# Recognition of ribosome-binding factor A by a nanobody

A surface that mixes exposed hydrophobic side chains with carboxylates sets a binder two tasks: to cover the nonpolar groups, and to leave each charge with either water or a polar partner. The site considered here, on ribosome-binding factor A from Bacteroidota, presents this mixture across strands, loops and helices. All structures below are computed models, and every effect on binding is a prediction drawn from them rather than a measurement.

Target sequence: MYTKRQNKVSRMLQKEMALIFQSSGLSIRKEIMITVSLVRVSPDLSIAKVYLSIFAVGLEPLSSAAMEIKETALKEVNRHTIELRKKLAARVRNQLKAVPQIKFFLDDSIDYDENIENLINLK

Starting nanobody: EVQLLESGGGEVQPGGSLRLSCAASGFTLGYYSMSWYRQAPGKQREWVSTIGIGGITVYAESVKGRFTISRDNAKNTLYLQMSSLRAEDTAVYYCAKIRRSPGRPSTPYVSWGQGTLVTVKP

Numbering is sequential along each chain and follows no antibody scheme. At the start, the nanobody's second binding loop, CDR2, lies against the target's strands around Phe55, while framework residues Tyr37 and Trp47 meet the target loop from Gly58 to Pro61. CDR3 reaches target Leu62, Asp108 and Asp111, and CDR1 touches the target's C-terminal stretch. Each variant is made from, and compared with, the best design so far, called the template.

## 1. Glycine 52 to tyrosine

Gly52, in CDR2, only grazes target Phe55. With tyrosine in its place, predicted binding is reduced. The variant has no reliable bound arrangement, so its contacts are unknown, but a plausible inference is that the loop lies too close to the target to admit a ring.

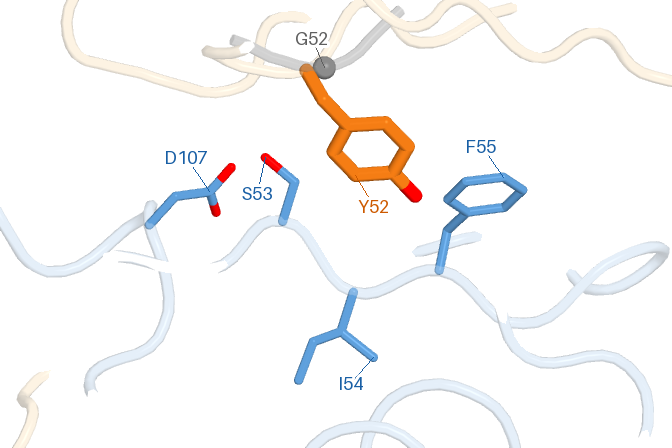
Glycine 52 to tyrosine near target Ser53, Phe55 and Asp107, with the old residue in gray, the new one in orange and target residues in blue. The close-ups each come from a single predicted structure, whose polar contacts are dashed; some don't hold up in repeat predictions, and the text doesn't count them.

## 2. Isoleucine 53 to lysine

The next CDR2 residue, Ile53, rests against target Ser37 and Asp107. Lysine here is predicted to be deleterious, and the complex cannot be modeled with confidence. A nearby carboxylate does not guarantee a useful salt bridge, and a flexible, charged chain may replace isoleucine's packing poorly.

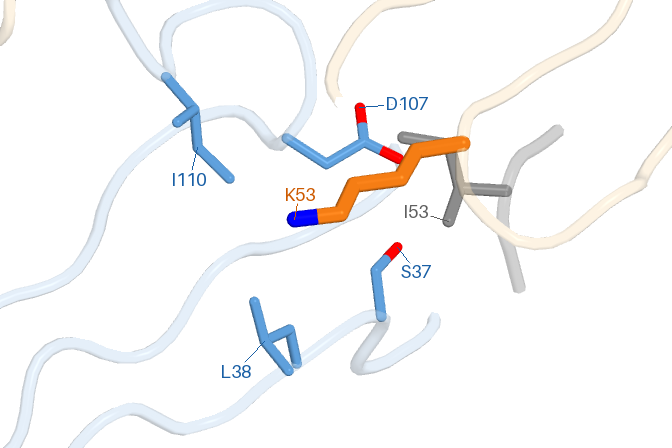
Isoleucine 53 to lysine, with target Ser37, Leu38, Asp107 and Ile110.

## 3. Isoleucine 53 to threonine

Threonine keeps the β-branch of Ile53 but offers target Ser37 and Asp107 a smaller side chain bearing a hydroxyl. The predicted effect is negative. No dependable binding geometry emerges, which suggests that branching alone cannot stand in for isoleucine's nonpolar surface.

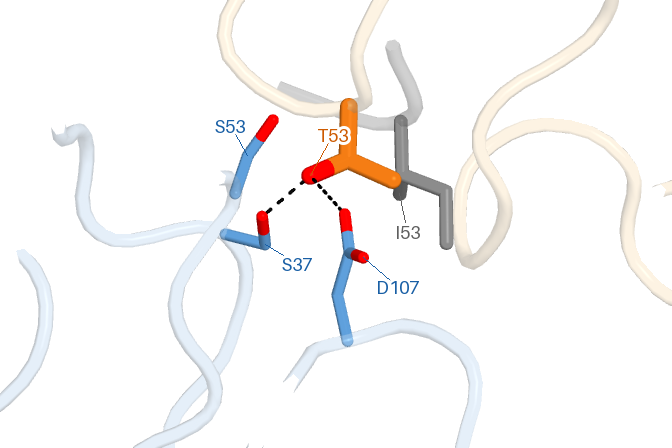
Isoleucine 53 to threonine, with target Ser37, Ser53 and Asp107.

## 4. Arginine 99 to aspartate

Arg99, in CDR3, lies against target Asp111 and forms a salt bridge with it. Reversing the charge reduces predicted binding. The new contacts are uncertain, but the likely cost is the exchange of an ion pair for repulsion between carboxylates.

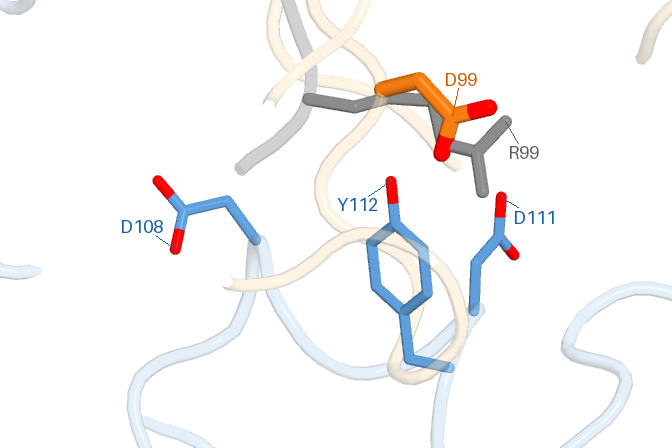
Arginine 99 to aspartate, overlaid on the template's pose, with target Asp108, Asp111 and Tyr112.

## 5. Isoleucine 53 to glutamate

Glutamate puts a negative charge where Ile53 meets target Ser37 and Asp107. The mutation is predicted to be deleterious, and the nanobody's placement becomes uncertain. Repulsion from Asp107 may contribute, although the losses with lysine and threonine point to the missing isoleucine as the common cause.

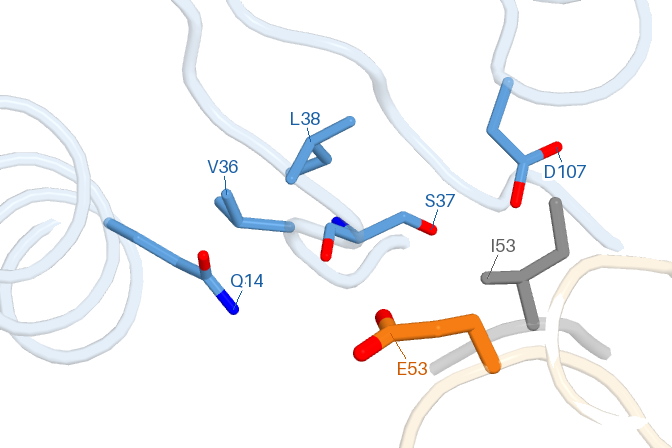
Isoleucine 53 to glutamate, overlaid on the template's pose, with target Ser37, Leu38 and Asp107.

## 6. Serine 33 to methionine

Ser33, in CDR1, makes only marginal contact with target Phe55. On mutation to methionine, predicted binding is greatly improved. Met33 settles against both Phe55 and Pro61 of the target, probably because its long, pliable thioether chain covers nonpolar surface that serine cannot reach. This variant becomes the template.

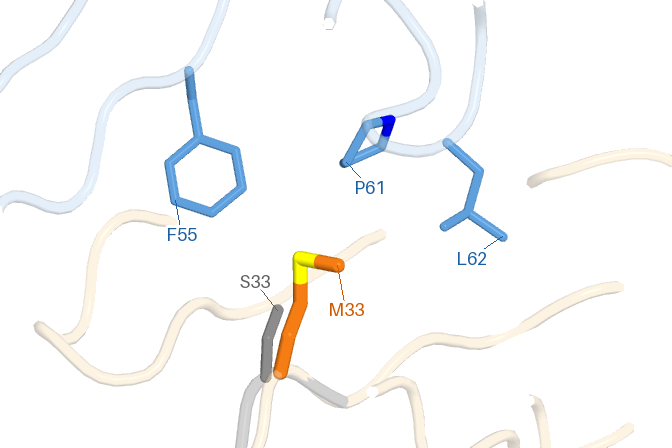
Serine 33 to methionine, with target Phe55, Pro61 and Leu62.

## 7. Isoleucine 53 to lysine and isoleucine 98 to tyrosine

Ile53 contacts target Ser37 and Asp107, while Ile98, in CDR3, leans on target Leu62. Replacing both has a negative predicted effect. Tyr98 keeps the Leu62 contact, whereas Lys53 merely brushes target Asp107 and Ile110. Lysine is a reasonable suspect given variant 2, but the tyrosine's share is not isolated.

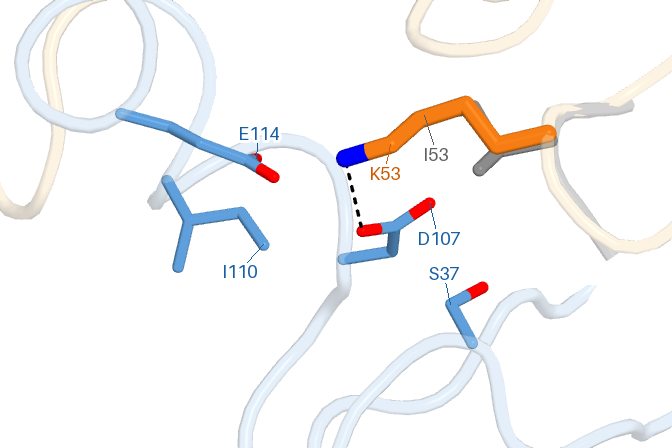
Isoleucine 53 to lysine, with target Ser37, Asp107, Ile110 and Glu114.

## 8. Tyrosine 31 to histidine

Tyr31, in CDR1, touches target Ile120 and Asn121 in the starting model but has no consistent partner in the current template. Histidine is predicted to be beneficial. His31 lies against target Tyr112, where its smaller, polar ring may fit better than a phenol. It is carried forward with Met33.

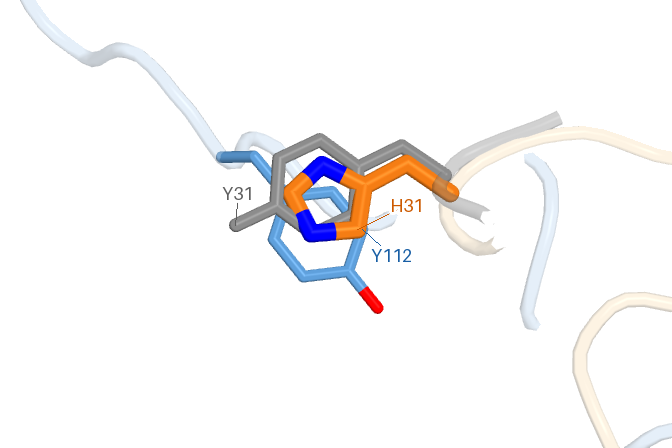
Tyrosine 31 to histidine, with target Tyr112.

## 9. Glycine 52 to leucine

Leucine adds a branched aliphatic group where Gly52 skims target Phe55. Predicted binding is sharply reduced, and no trustworthy complex is obtained. Leucine would ordinarily suit an aromatic neighbor, so lack of space is the likelier explanation, as with tyrosine.

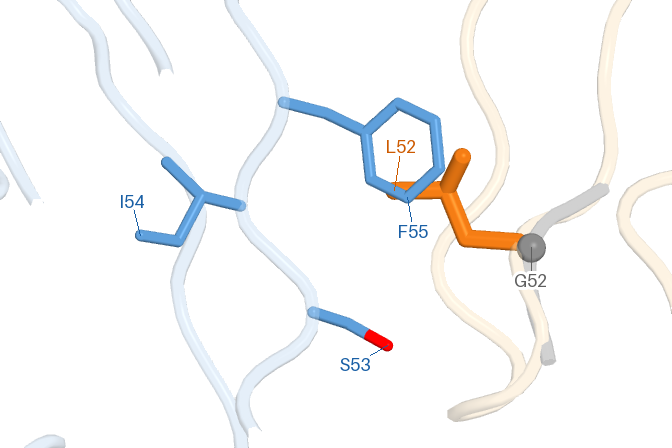
Glycine 52 to leucine, overlaid on the template's pose, with target Ser53, Ile54 and Phe55.

## 10. Glycine 54 to glutamine

Gly54, in CDR2, hydrogen-bonds through its backbone to target Ser37 and Ser53. The predicted effect of glutamine is strongly negative, and the binding mode is left undefined. Glycine permits close approach and unusual backbone angles, and these hydrogen bonds may depend on either.

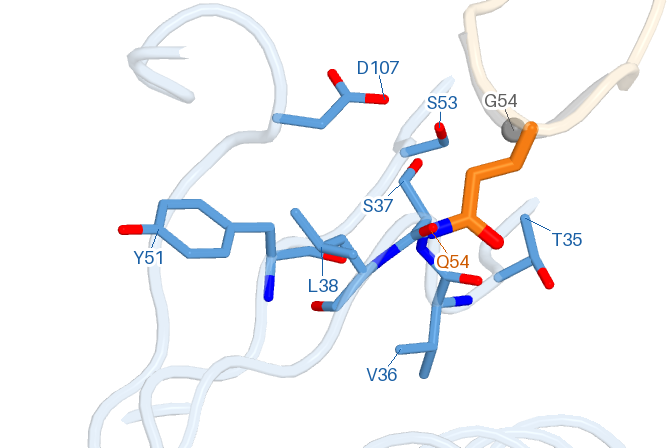
Glycine 54 to glutamine, overlaid on the template's pose, with target Thr35, Ser37, Tyr51 and Ser53.

## 11. Histidine 31 to phenylalanine

Phenylalanine places a nonpolar ring where His31 meets target Tyr112. It is predicted to be highly deleterious. Phe31 loses that contact and only grazes target Ile110. Elsewhere, binder Tyr32 gains packing and a hydrogen bond with target Asp111, while binder Ile56 parts from target Ile34. Aromaticity alone seems insufficient, which implicates histidine's size or polarity.

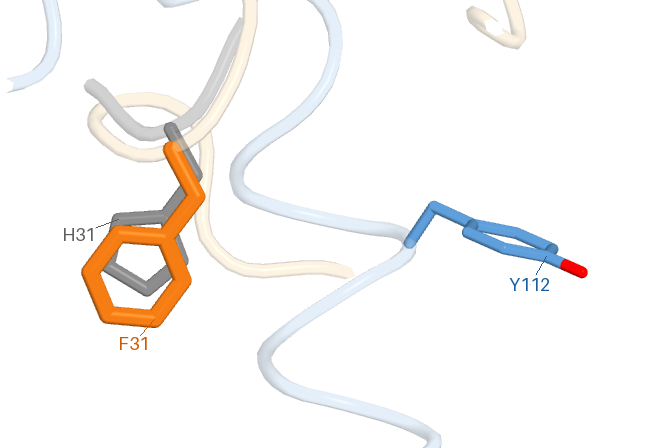
Histidine 31 to phenylalanine, with target Tyr112.

## 12. Glycine 52 to aspartate

Aspartate brings a short, charged side chain to the point where Gly52 lightly touches target Phe55. Predicted binding is greatly reduced, with no credible docked arrangement. Burying a charge may add a penalty, but aromatic, aliphatic and acidic replacements all lose, suggesting that the side chain's presence is itself the problem.

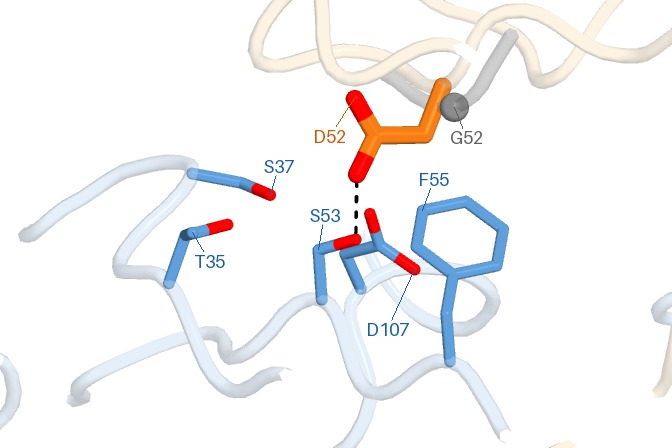
Glycine 52 to aspartate, with target Thr35, Ser37, Ser53, Phe55 and Asp107.

## 13. Isoleucine 53 to leucine and proline 102 to isoleucine

In this template Ile53 rests on target Asp107, and Pro102, in CDR3, has no persistent target contact. Together the mutations have a strongly negative predicted effect. The model is too uncertain to assign contacts. Moving the branch point at position 53 could spoil a fit, and removing proline could loosen CDR3, but the effects cannot be separated.

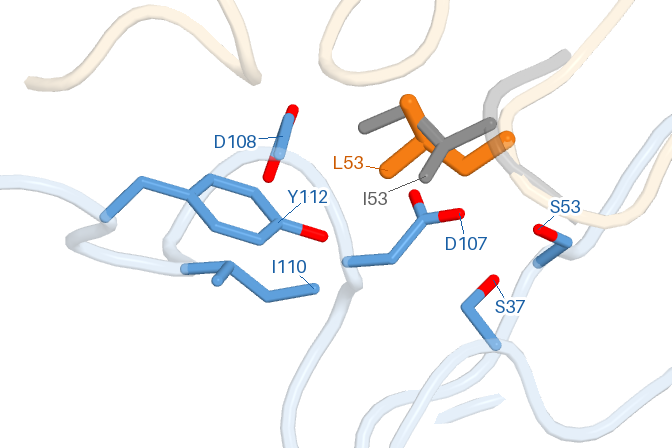
Isoleucine 53 to leucine, overlaid on the template's pose, with target Ser37, Ser53, Asp107 and Ile110.

## 14. Histidine 31 to leucine

Leucine removes the ring that His31 sets against target Tyr112. Predicted binding is reduced. Leu31 finds no lasting partner, although binder Pro102 now touches Tyr112. Together with the tyrosine and phenylalanine results, this suggests that a compact polar ring serves here better than hydrophobic bulk.

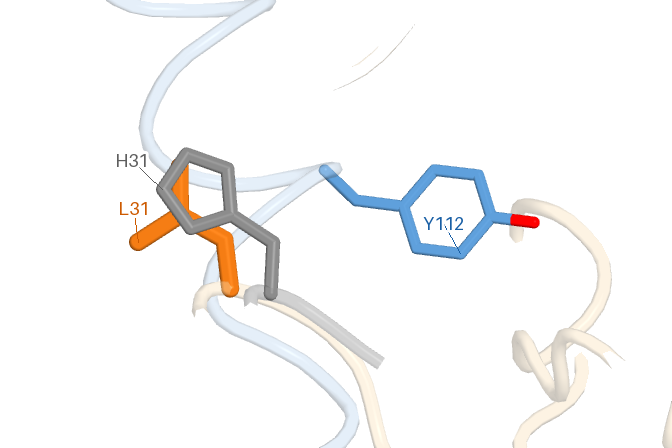
Histidine 31 to leucine, with target Tyr112.

## 15. Threonine 50 to valine and valine 58 to tyrosine

Both CDR2 residues contact target Phe55, and Thr50 also touches target Pro61. The double mutation is predicted to be strongly deleterious. The nanobody shifts: Val50 retains only Pro61, while Tyr58 meets target Val57 and hydrogen-bonds to the backbone of target Gly58. Binder Pro108 gains target Met67, but binder Met33 loses Phe55, and binder Trp47 loses target Gly58 and Leu59. The withdrawal from Phe55 probably outweighs the gains, though neither mutation can be blamed alone.

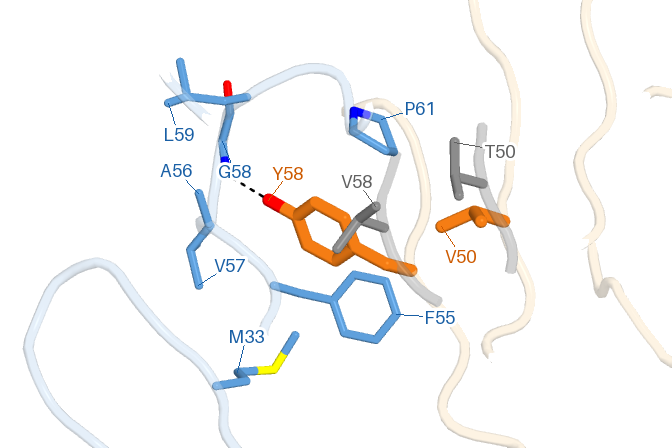
Threonine 50 to valine and valine 58 to tyrosine, with target Phe55, Val57, Gly58 and Pro61.

## 16. Arginine 100 to glutamine

Arg100, in CDR3, lies along target Asp108 and pairs with its charge. With neutral glutamine, predicted binding is severely reduced. The nanobody changes position, and Gln100 instead contacts target Ser53 and hydrogen-bonds to the backbone of target Ile54. The salt bridge therefore appears to help orient the binder.

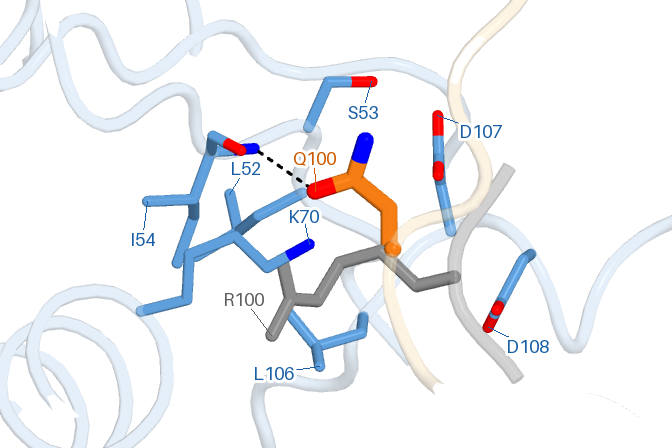
Arginine 100 to glutamine, with the template overlaid on the new pose, beside target Ser53, Ile54 and Asp108.

## 17. Isoleucine 98 to tryptophan

Tryptophan enlarges the side chain where Ile98 meets target Leu62. The predicted effect is negative. Trp98 still touches Leu62, and binder Met33 now reaches it too, so the contacts do not explain the loss.

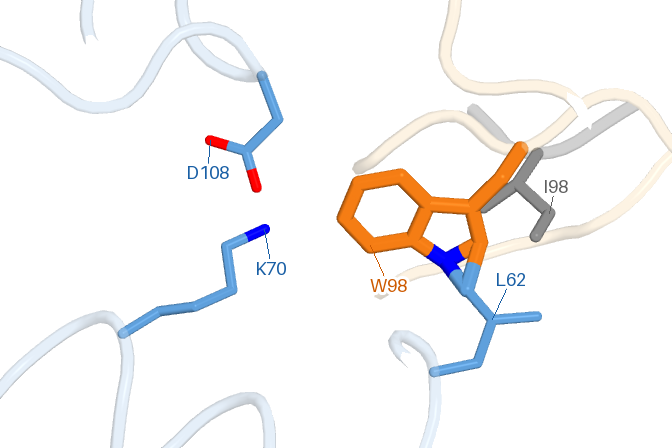
Isoleucine 98 to tryptophan, with target Leu62, Lys70 and Asp108.

## 18. Proline 108 to tyrosine and tyrosine 109 to glutamine

In CDR3, Pro108 sits against target Leu62, while Tyr109 makes no regular target contact. Predicted binding is improved by the pair. Binder Tyr108 keeps Leu62, extends to target Met67 and Asp108, and hydrogen-bonds to that aspartate, while Gln109 remains without a steady partner. A phenol plausibly suits this boundary between nonpolar and acidic surface, but an indirect contribution from Gln109 cannot be excluded. Both mutations are retained.

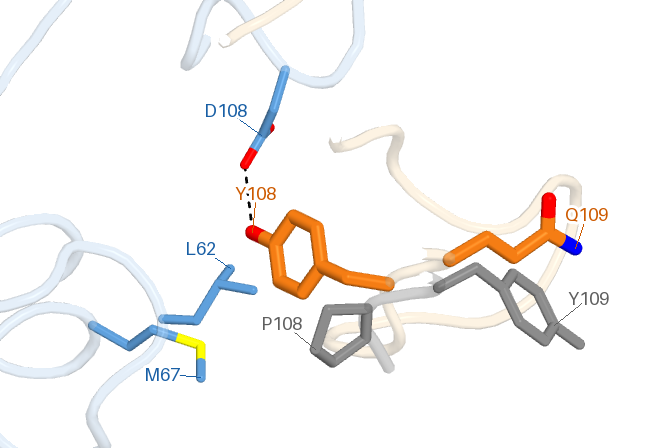
Proline 108 to tyrosine and tyrosine 109 to glutamine, with target Leu62, Met67 and Asp108.

## What the site asks of a binder

The best design of the series is variant 18, which carries His31, Met33, Tyr108 and Gln109. Its predicted binding is greatly improved over the start, and its interface is modeled with confidence.

Final nanobody: EVQLLESGGGEVQPGGSLRLSCAASGFTLGHYMMSWYRQAPGKQREWVSTIGIGGITVYAESVKGRFTISRDNAKNTLYLQMSSLRAEDTAVYYCAKIRRSPGRPSTYQVSWGQGTLVTVKP

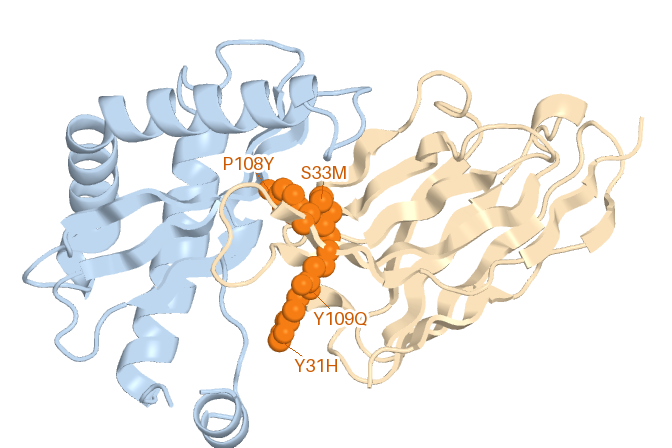
The final complex, with the target in pale blue, the nanobody in pale orange and side chains that differ from the start as orange spheres.

The predictions favor close nonpolar coverage of target Phe55, Pro61 and Leu62. A long, flexible methionine at binder position 33 gives the largest predicted gain, and binder Trp47, Thr50, Ile56, Val58 and Ile98 complete the cover. Against the target's strands, the models prefer glycine at binder positions 52 and 54, with isoleucine between them.

On the acidic side, the predictions favor arginine at binder position 100, paired with target Asp108, and tyrosine at position 108, tested only alongside Gln109. Arginine is also preferred to aspartate at position 99, although its initial salt bridge is not among the final contacts. Binder Tyr37 hydrogen-bonds to target Glu60, and the small polar ring of binder His31 is the favored partner for target Tyr112.

The changes that the predictions advise against are side chains on the glycines at 52 and 54, polar or charged residues at 53, phenylalanine or leucine at 31, tryptophan at 98, loss of the positive charge at 100, and combinations that draw the binder away from target Phe55.